# A helical minibinder against a Bacteroidota prolyl isomerase

Our starting design was a 67-residue helical minibinder that sat with its second and third helices against a peptidyl-prolyl cis-trans isomerase from Bacteroidota.

The target sequence: MLNINKIYLIAMFLSLVVSACNRSQSDAYNNNHQPDAIKEQLIHANKAVVKTENQQIDDLVNRYGWDMTTTGTGLRYQVVFSKGGPLISEGQKVSMHYSVRLIDGTEVYNSQQMGILTFETGKGQVVAGLEEAILNFRNHDKARVIIPSFLGHGLSGDGDKIPPKATMIYTIEIIYVE

The starting binder: MREFGLLILKYALKGAEDEEEYEEALKILREYVEEFGDEDPEFYKDAQKIYREIIKARARLRRKKAQ

Modelled complex:
């Protein structure tokens, strides 16, 4: 465990620990410092080997012309239709129609065959990407969600129609909240 | 090295008071998983736990600000 102090110093320069104090400075200051460049250099070298999933998602979004919000983990979502109302919050019971497609367009599940998906938010009853996405939606919303494999079924898949490392594309219609 | 990245994220999250800090933590977590996740299933699982913690903490912050 050499250089633990160096790691804390790098984090301080990246403002992760002190970002509350340096957030406005970060905006004005131009954030391409030497510590950021070193971290970016290491990431870029490895990214050439493993960048394909996020690139595939970006390519798909661009091809369809979808106007999606991207979170820091690479989750994408878009509300296609909304009646308004309060956002879904943690601890609510949600029911939805859905379909799940793989990135190649193959539909692997849908609610017509599998039944309505019902779960309580924040309880780990659905994949983590859907747990994140649902908190941005309202009752009766129709939405798209693109879930990178890390936020879905991960390295193992679901043992059925979702293979290892699969990106999932959900199309959902929320029909009941609480 | 990858364990250090996760420790740094957990430490930063103890002090986070802002949604922008959580979004930055999510970006760092994604980068670590993209770089190292396929090589180490234990790291991958630990990263998924941290992701769920970040999402829960962000949801609590949003609820607190809405009050």
């Amino acid at each position: 465990m050499l250089n633990i102090n160096k790691i804390y110093l790098i984090a301080m320069f990246l403002s992760l620990v002190v970002s509350a104090c340096n957030r406005s400075q970060s905006d004005a200051y131009n954030n391409n410092h030497q510590p950021d460049a070193i971290k970016e250099q290491l990431i870029h070298a490895n990214k050439a080997v493993v960048k394909t999933e996020n690139q595939q998602i970006d390519d798909l979004v661009n091809r369809y012309g979808w106007d999606m919000t991207t979170t820091g983990t690479g989750l994408r979502y878009q509300v296609v239709f909304s009646k308004g109302g309060p956002l879904i919050s943690e601890g609510q019971k949600v029911s939805m129609h859905y379909s799940v497609r793989l990135i190649d367009g193959t539909e692997v599940y849908n609610s017509q065959q599998m039944g309505i998906l019902t779960f309580e938010t924040g309880k780990g009853q659905v994949v983590a990407g859907l747990e994140e996405a649902i908190l941005n939606f309202r009752n009766h919303d129709k939405a798209r969600v693109i879930i990178p494999s890390f936020l879905g079924h991960g390295l193992s898949g679901d043992g059925d129609k979702i293979p290892p490392k699969a990106t999932m594309i959900y199309t959902i219609e929320i029909i009941y909240v609480e | 090295m990858r364990e250090f990245g996760l420790l740094i994220l957990k430490y930063a999250l103890k002090g986070a008071e802002d949604e922008e800090e959580y979004e930055e933590a999510l970006k760092i977590l994604r980068e670590y998983v993209e770089e190292f996740g396929d090589e180490d299933p234990e790291f991958y699982k630990d990263a998924q736990k941290i992701y769920r913690e970040i999402i829960k903490a962000r949801a609590r912050l949003r609820r607190k600000k809405a009050q």

From helix 2, binder L26, K27 and R30 lay against the target loop containing G72 and T73. Binder V33, Y44, A47 and Q48 gathered around target F150, while binder Y51 spanned target T73, A128, E132, F150 and L151. Binder D38, R58 and R63 formed salt bridges with target K165, E132 and E90, respectively.

All structures and binding verdicts here came from computation, not experiment. Each mutant was built on the best design so far and compared with it.

## Around target E132 and the ends of the binder

L26K+Y51H was superior by the score and became the best design so far. Binder L26 had rested on target G72 and T73; lysine kept those contacts and added a salt bridge to target E132. The smaller histidine at 51 gave up target T73 and F150 but still packed on A128 and L151 and hydrogen-bonded to E132. The pose shifted, bringing binder L29 onto target F150. A positive charge beside a glutamate is a plausible source of the gain, though the two mutations were not separated.

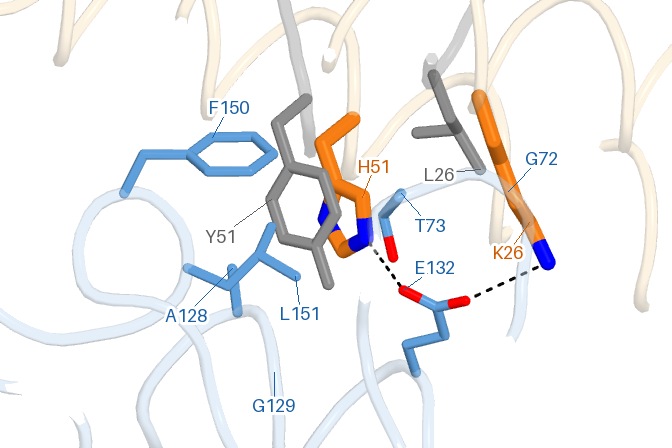
Y51H and L26K near target G72, T73, A128, E132, F150 and L151, with old side chains in gray, new ones in orange and target residues in blue. Throughout, dashed lines are the polar contacts of just the one model drawn; the text counts only contacts that most of the models share.

M1S+R63Q was predicted to stabilize the complex further, and we carried it forward. Binder M1 had packed on target V17 and C21, whereas serine found no lasting partner. In helix 3, glutamine traded R63's salt bridge with target E90 for a glancing contact. These losses do not explain the gain, but they suggest that neither interaction was essential.

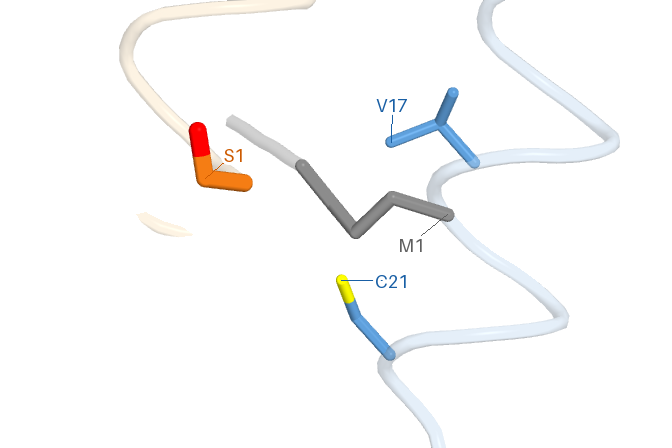
M1S with target V17 and C21.

## Binder position 30 and the edges of the interface

G5A+R30I was far inferior by the score and was dropped. Binder G5, in helix 1, had no regular target contact. Binder R30 had hydrogen-bonded to target N54 and packed on T73, G74 and F150, despite the like charge of target R76 nearby. Isoleucine cannot supply that hydrogen bond, but the mutant had no reliable pose in which to examine the consequences.

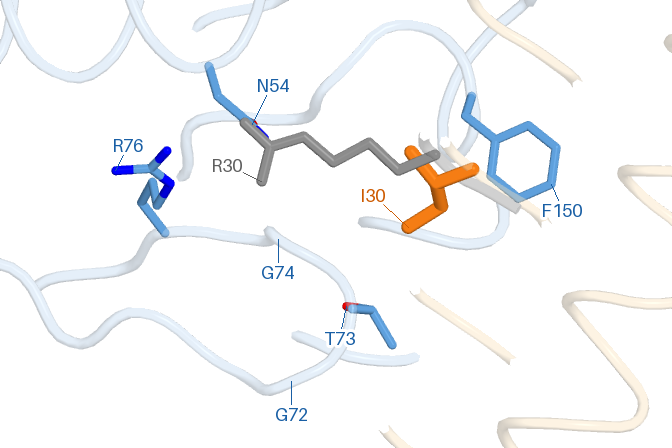
R30I with target N54, G72, T73, G74, R76 and F150.

L9Q+D38K left the score essentially unchanged, so we kept the previous design. Binder L9 had only grazed target I10, and glutamine lost that touch. Loop residue D38 by now merely brushed target L155 and K165, as did the lysine replacing it. The contacts were probably too marginal for even a charge reversal to matter.

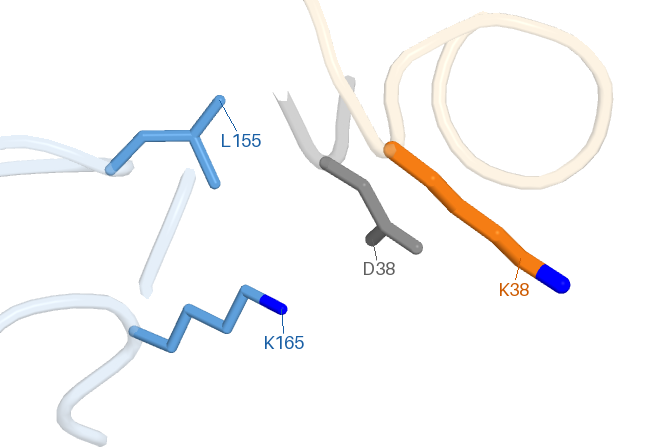
D38K with target L155 and K165.

R2K+G5A+R30I was predicted to destabilize the complex and was set aside. Neither arginine nor lysine at binder position 2 engaged the target steadily, and A5 just grazed target L14. This time there was a pose to inspect, a shifted one, in which I30 packed on target T73 and F150 but lacked arginine's contacts with N54 and G74. New hydrogen bonds from binder E35 and Y44 apparently did not compensate.

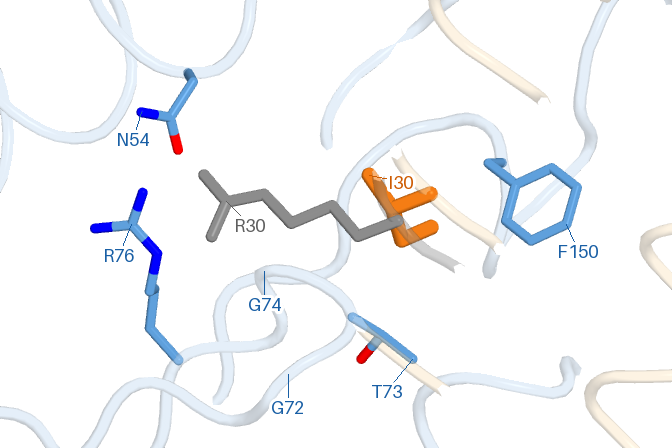
R30I, from the mutant with R2K, among target N54, G72, T73, G74, R76 and F150.

F4Y+D40W came out inferior by the score and was not kept. In helix 1, binder F4 had packed on target F13, which the more polar tyrosine scarcely reached. Tryptophan at loop position 40 only skimmed target L155, just as aspartate had. The lost aromatic packing may have been the cost, with the bulky new ring giving little in return.

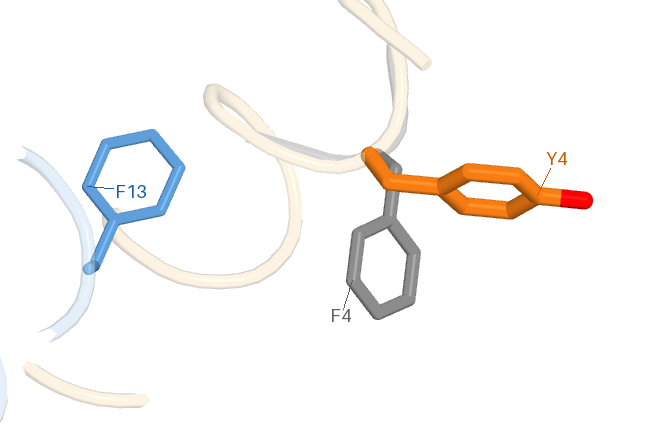
F4Y with target F13.

With E17L+Q63E, the score stayed about level and the best design so far stood. Binder loop residue E17 had brushed target N3, while leucine had no steady partner. Glutamate at 63 remained as loosely associated with target E90 as glutamine had been, perhaps too loosely for the like charges to matter.

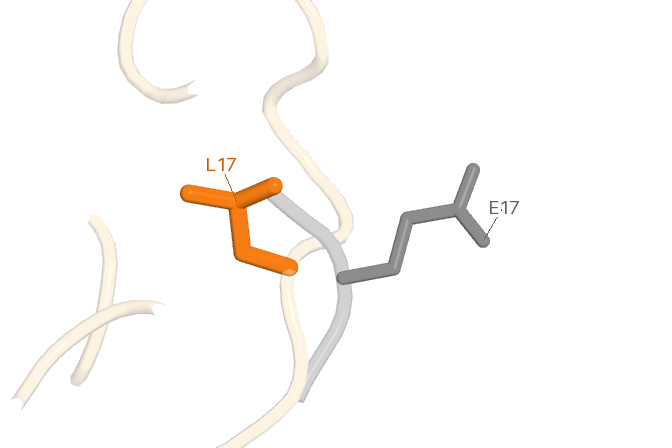
E17L, with the old binder laid onto the new pose and no target residue close enough to draw.

G5A+I8Q+R30I was inferior by the score and was discarded. Binder A5 made no lasting contact, and glutamine at 8 exchanged isoleucine's packing on target F13 for light touches on I10, A11 and L14. In a shifted pose, I30 again held target T73 and F150 without reaching N54 or G74. G5A and R30I had so far always travelled together, so either could have been responsible.

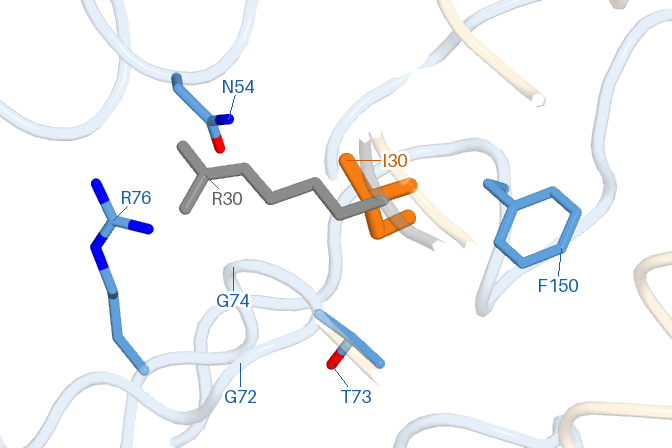
R30I, from the mutant with I8Q, among target N54, G72, T73, G74, R76 and F150.

## Helix 1 and the face of helix 2

G5D+E23Q was predicted to destabilize the complex severely, and it went no further. Binder G5 had made no steady contact, while E23 in helix 2 had hydrogen-bonded to the backbone of target G72. Aspartate may have been unwelcome near the target's hydrophobic N-terminal stretch, or glutamine may have disturbed that bond. Without a trustworthy pose, we could not tell.

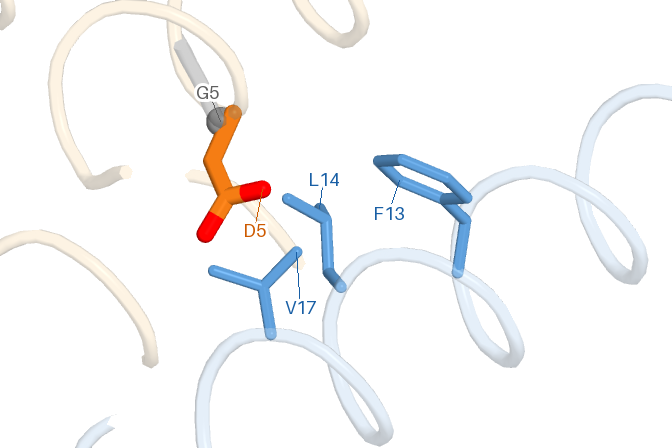
G5D near target F13, L14 and V17, with the mutant laid onto the earlier design's pose.

A12E+R30I fell far below the best design so far by the score and was rejected. Binder A12 had packed on target I10; glutamate kept that contact and added target K6. The pose shifted, and I30 once more lacked the links to target N54 and G74. Because G5A was absent here, suspicion moved toward the loss of arginine, although A12E could have contributed.

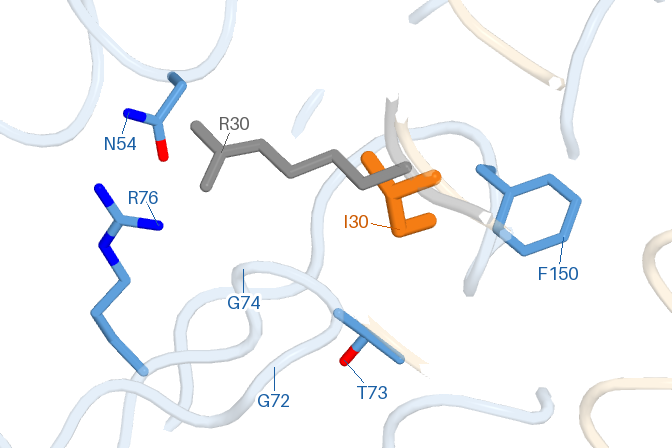
R30I, from the mutant with A12E, among target N54, G72, T73, G74, R76 and F150.

For I28A+L29F, the prediction was a large destabilization, and we kept neither mutation. Binder I28 had hardly touched target L14, but its neighbor L29 had packed on target F150. No dependable pose emerged. Shrinking one hydrophobic side chain and enlarging the next might have upset the packing of helix 2, though the contacts could not confirm it.

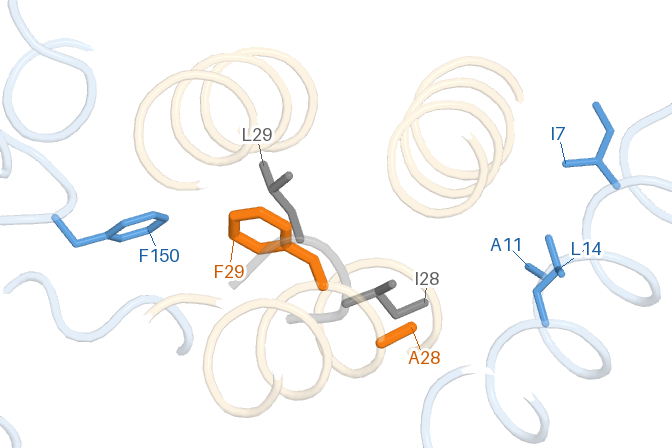
I28A and L29F with target I7, A11, L14 and F150.

L29M+G37L was far inferior by the score and was also dropped. It replaced the binder leucine on target F150 with a more flexible methionine, and put leucine at a loop glycine that had grazed target L155. Glycine allows backbone turns that leucine disfavors, so either change might have mattered; again, the pose was too uncertain to read.

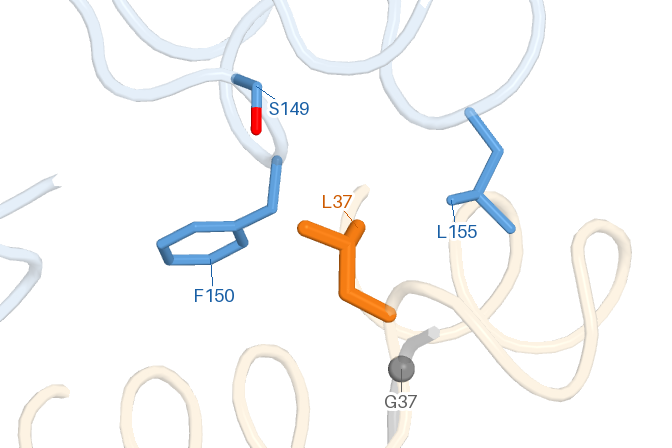
G37L near target S149, F150 and L155, with the mutant laid onto the earlier design's pose.

I8Q+Y11K+F36Y was predicted to stabilize the complex and became the best design so far. Binder I8 had packed on target F13, F36 had brushed target V17 and C21, and Y11 had no regular partner. In the shifted pose, none of the three replacements held a steady target contact. No new contact explained the gain, but as with M1S, a more polar binder had let go of part of the target's hydrophobic N-terminal stretch.

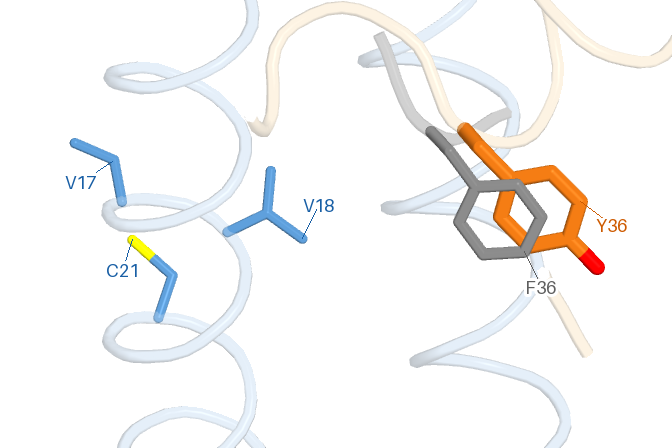
F36Y with target V17, V18 and C21.

## Polar contacts along helices 2 and 3

K26L+Q48K was predicted to destabilize the complex strongly and was not retained. Restoring leucine at binder position 26 preserved the packing on target G72 and T73 but removed the salt bridge to E132. In helix 3, binder Q48 had hydrogen-bonded to the backbone of both target F150 and G152; lysine, in a shifted pose, kept only the bond to G152. The result fitted a useful role for K26 without isolating it.

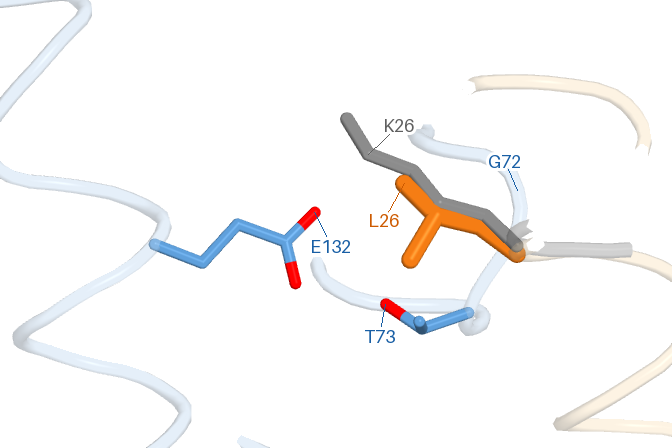
K26L near target G72, T73 and E132, with the old binder laid onto the new pose.

R30L+Q48N was far inferior by the score, leaving the best design so far in place. Leucine at binder position 30 packed on target T73 and F150 but, like isoleucine, lost N54 and G74. Asparagine at 48 kept the backbone hydrogen bond to target F150 and lost the one to G152, and the pose moved. One methylene shorter than glutamine, it may have lacked the reach to make both.

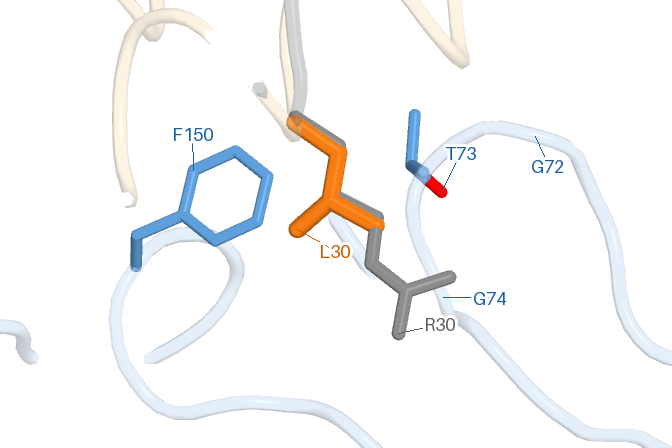
R30L near target G72, T73, G74 and F150, with the old binder laid onto the new pose.

R58A+R62Y proved inferior by the score and was set aside. Toward the end of helix 3, binder R58 had lightly touched target L135 and N136, and R62 had hydrogen-bonded to the backbone of L135. Neither replacement engaged the target steadily, and binder R30 also lost target N54 and G74. The arginines may have helped seat this end of the helix, with effects across the interface.

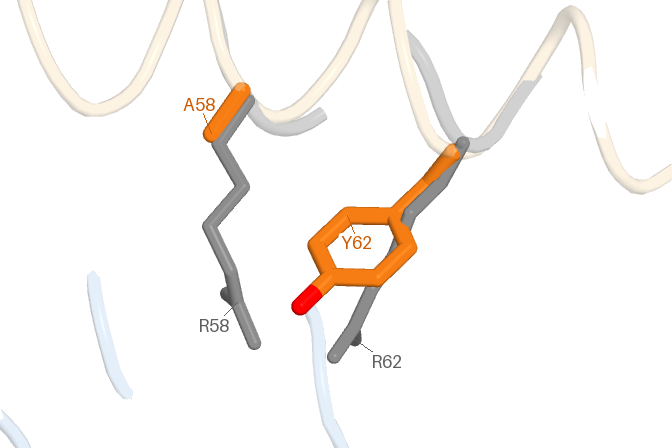
R62Y and R58A, with the old binder laid onto the new pose and no target residue close enough to draw.

G5A+K27R was superior by the score, and we adopted it as the best design so far. Binder position 5 still had no lasting target contact, and arginine at 27 packed on target G72 as lysine had. The contacts therefore offered no explanation, although alanine generally favors a helix more than glycine does. G5A was evidently tolerated here, which pointed further toward R30I in the earlier mutants carrying both.

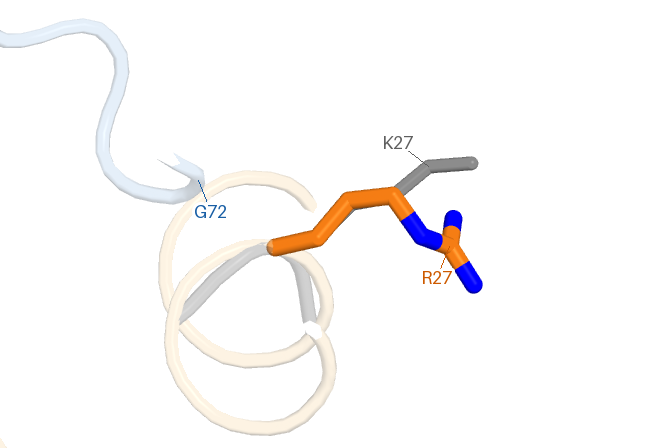
K27R with target G72.

L29F+P41E+R58F was predicted to destabilize the complex and was not carried forward. Phenylalanine at binder position 29 kept target F150 and added T73. Glutamate at 41 replaced proline's light touch on target L155 with a hydrogen bond to S156, while F58 lost arginine's slight contact with target N136. Elsewhere, binder K26 stopped packing on target E132, E39 lost its salt bridge to K165, and Q48 lost its bond to G152. Those losses may have outweighed the new contacts.

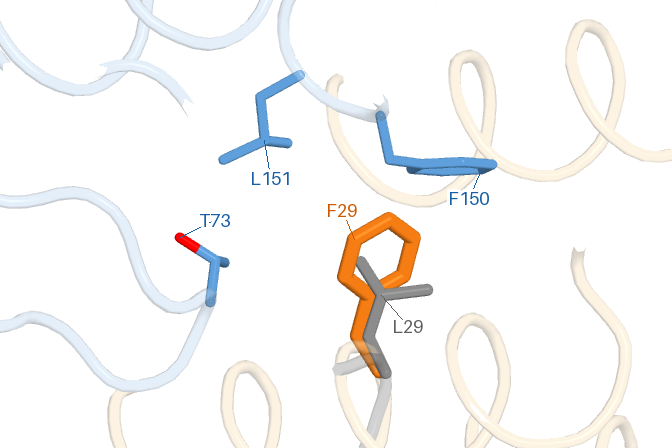
L29F with target T73, F150 and L151.

## The interface as a whole

The best design overall carried M1S+G5A+I8Q+Y11K+L26K+K27R+F36Y+Y51H+R63Q. It was far superior to the start by the score, and its interface was predicted with confidence.

Its sequence: SREFALLQLKKALKGAEDEEEYEEAKRILREYVEEYGDEDPEFYKDAQKIHREIIKARARLRQKKAQ

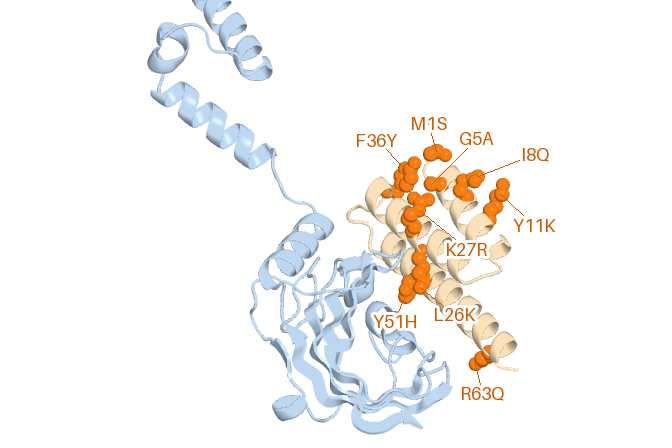
The whole final complex, with the target in pale blue, the binder in pale orange and the side chains that differ from the start as orange spheres.

So what did this target want? The predictions favored hydrophobic cover for target F150, supplied by binder L29, V33 and Y44, with leucine preferred at 29 in the combinations tried. Beside that patch, they favored binder Q48, whose amide reached the backbone of target F150 and G152. Target E132 was best served by a positive K26, a hydrogen-bonding H51 and a hydrophobic I55 on the binder.

Along the target's G72–G74 loop, the favored binder residues were E23, R27 and especially R30, a long polar side chain that also reached target N54. At the rim, binder R62 bonded to the backbone of target L135, and E39 and R52 paired with target K165 and E90. Helix 1 did not need a steady grip on the target's N-terminal stretch.

The predictions argued against hydrophobic replacements at binder positions 26 and 30, lysine or asparagine at 48, and removing the arginines at 58 and 62. Since mutations always came in groups, these were patterns rather than isolated effects. The most consistent was to keep R30: every mutant that replaced it was inferior by the score.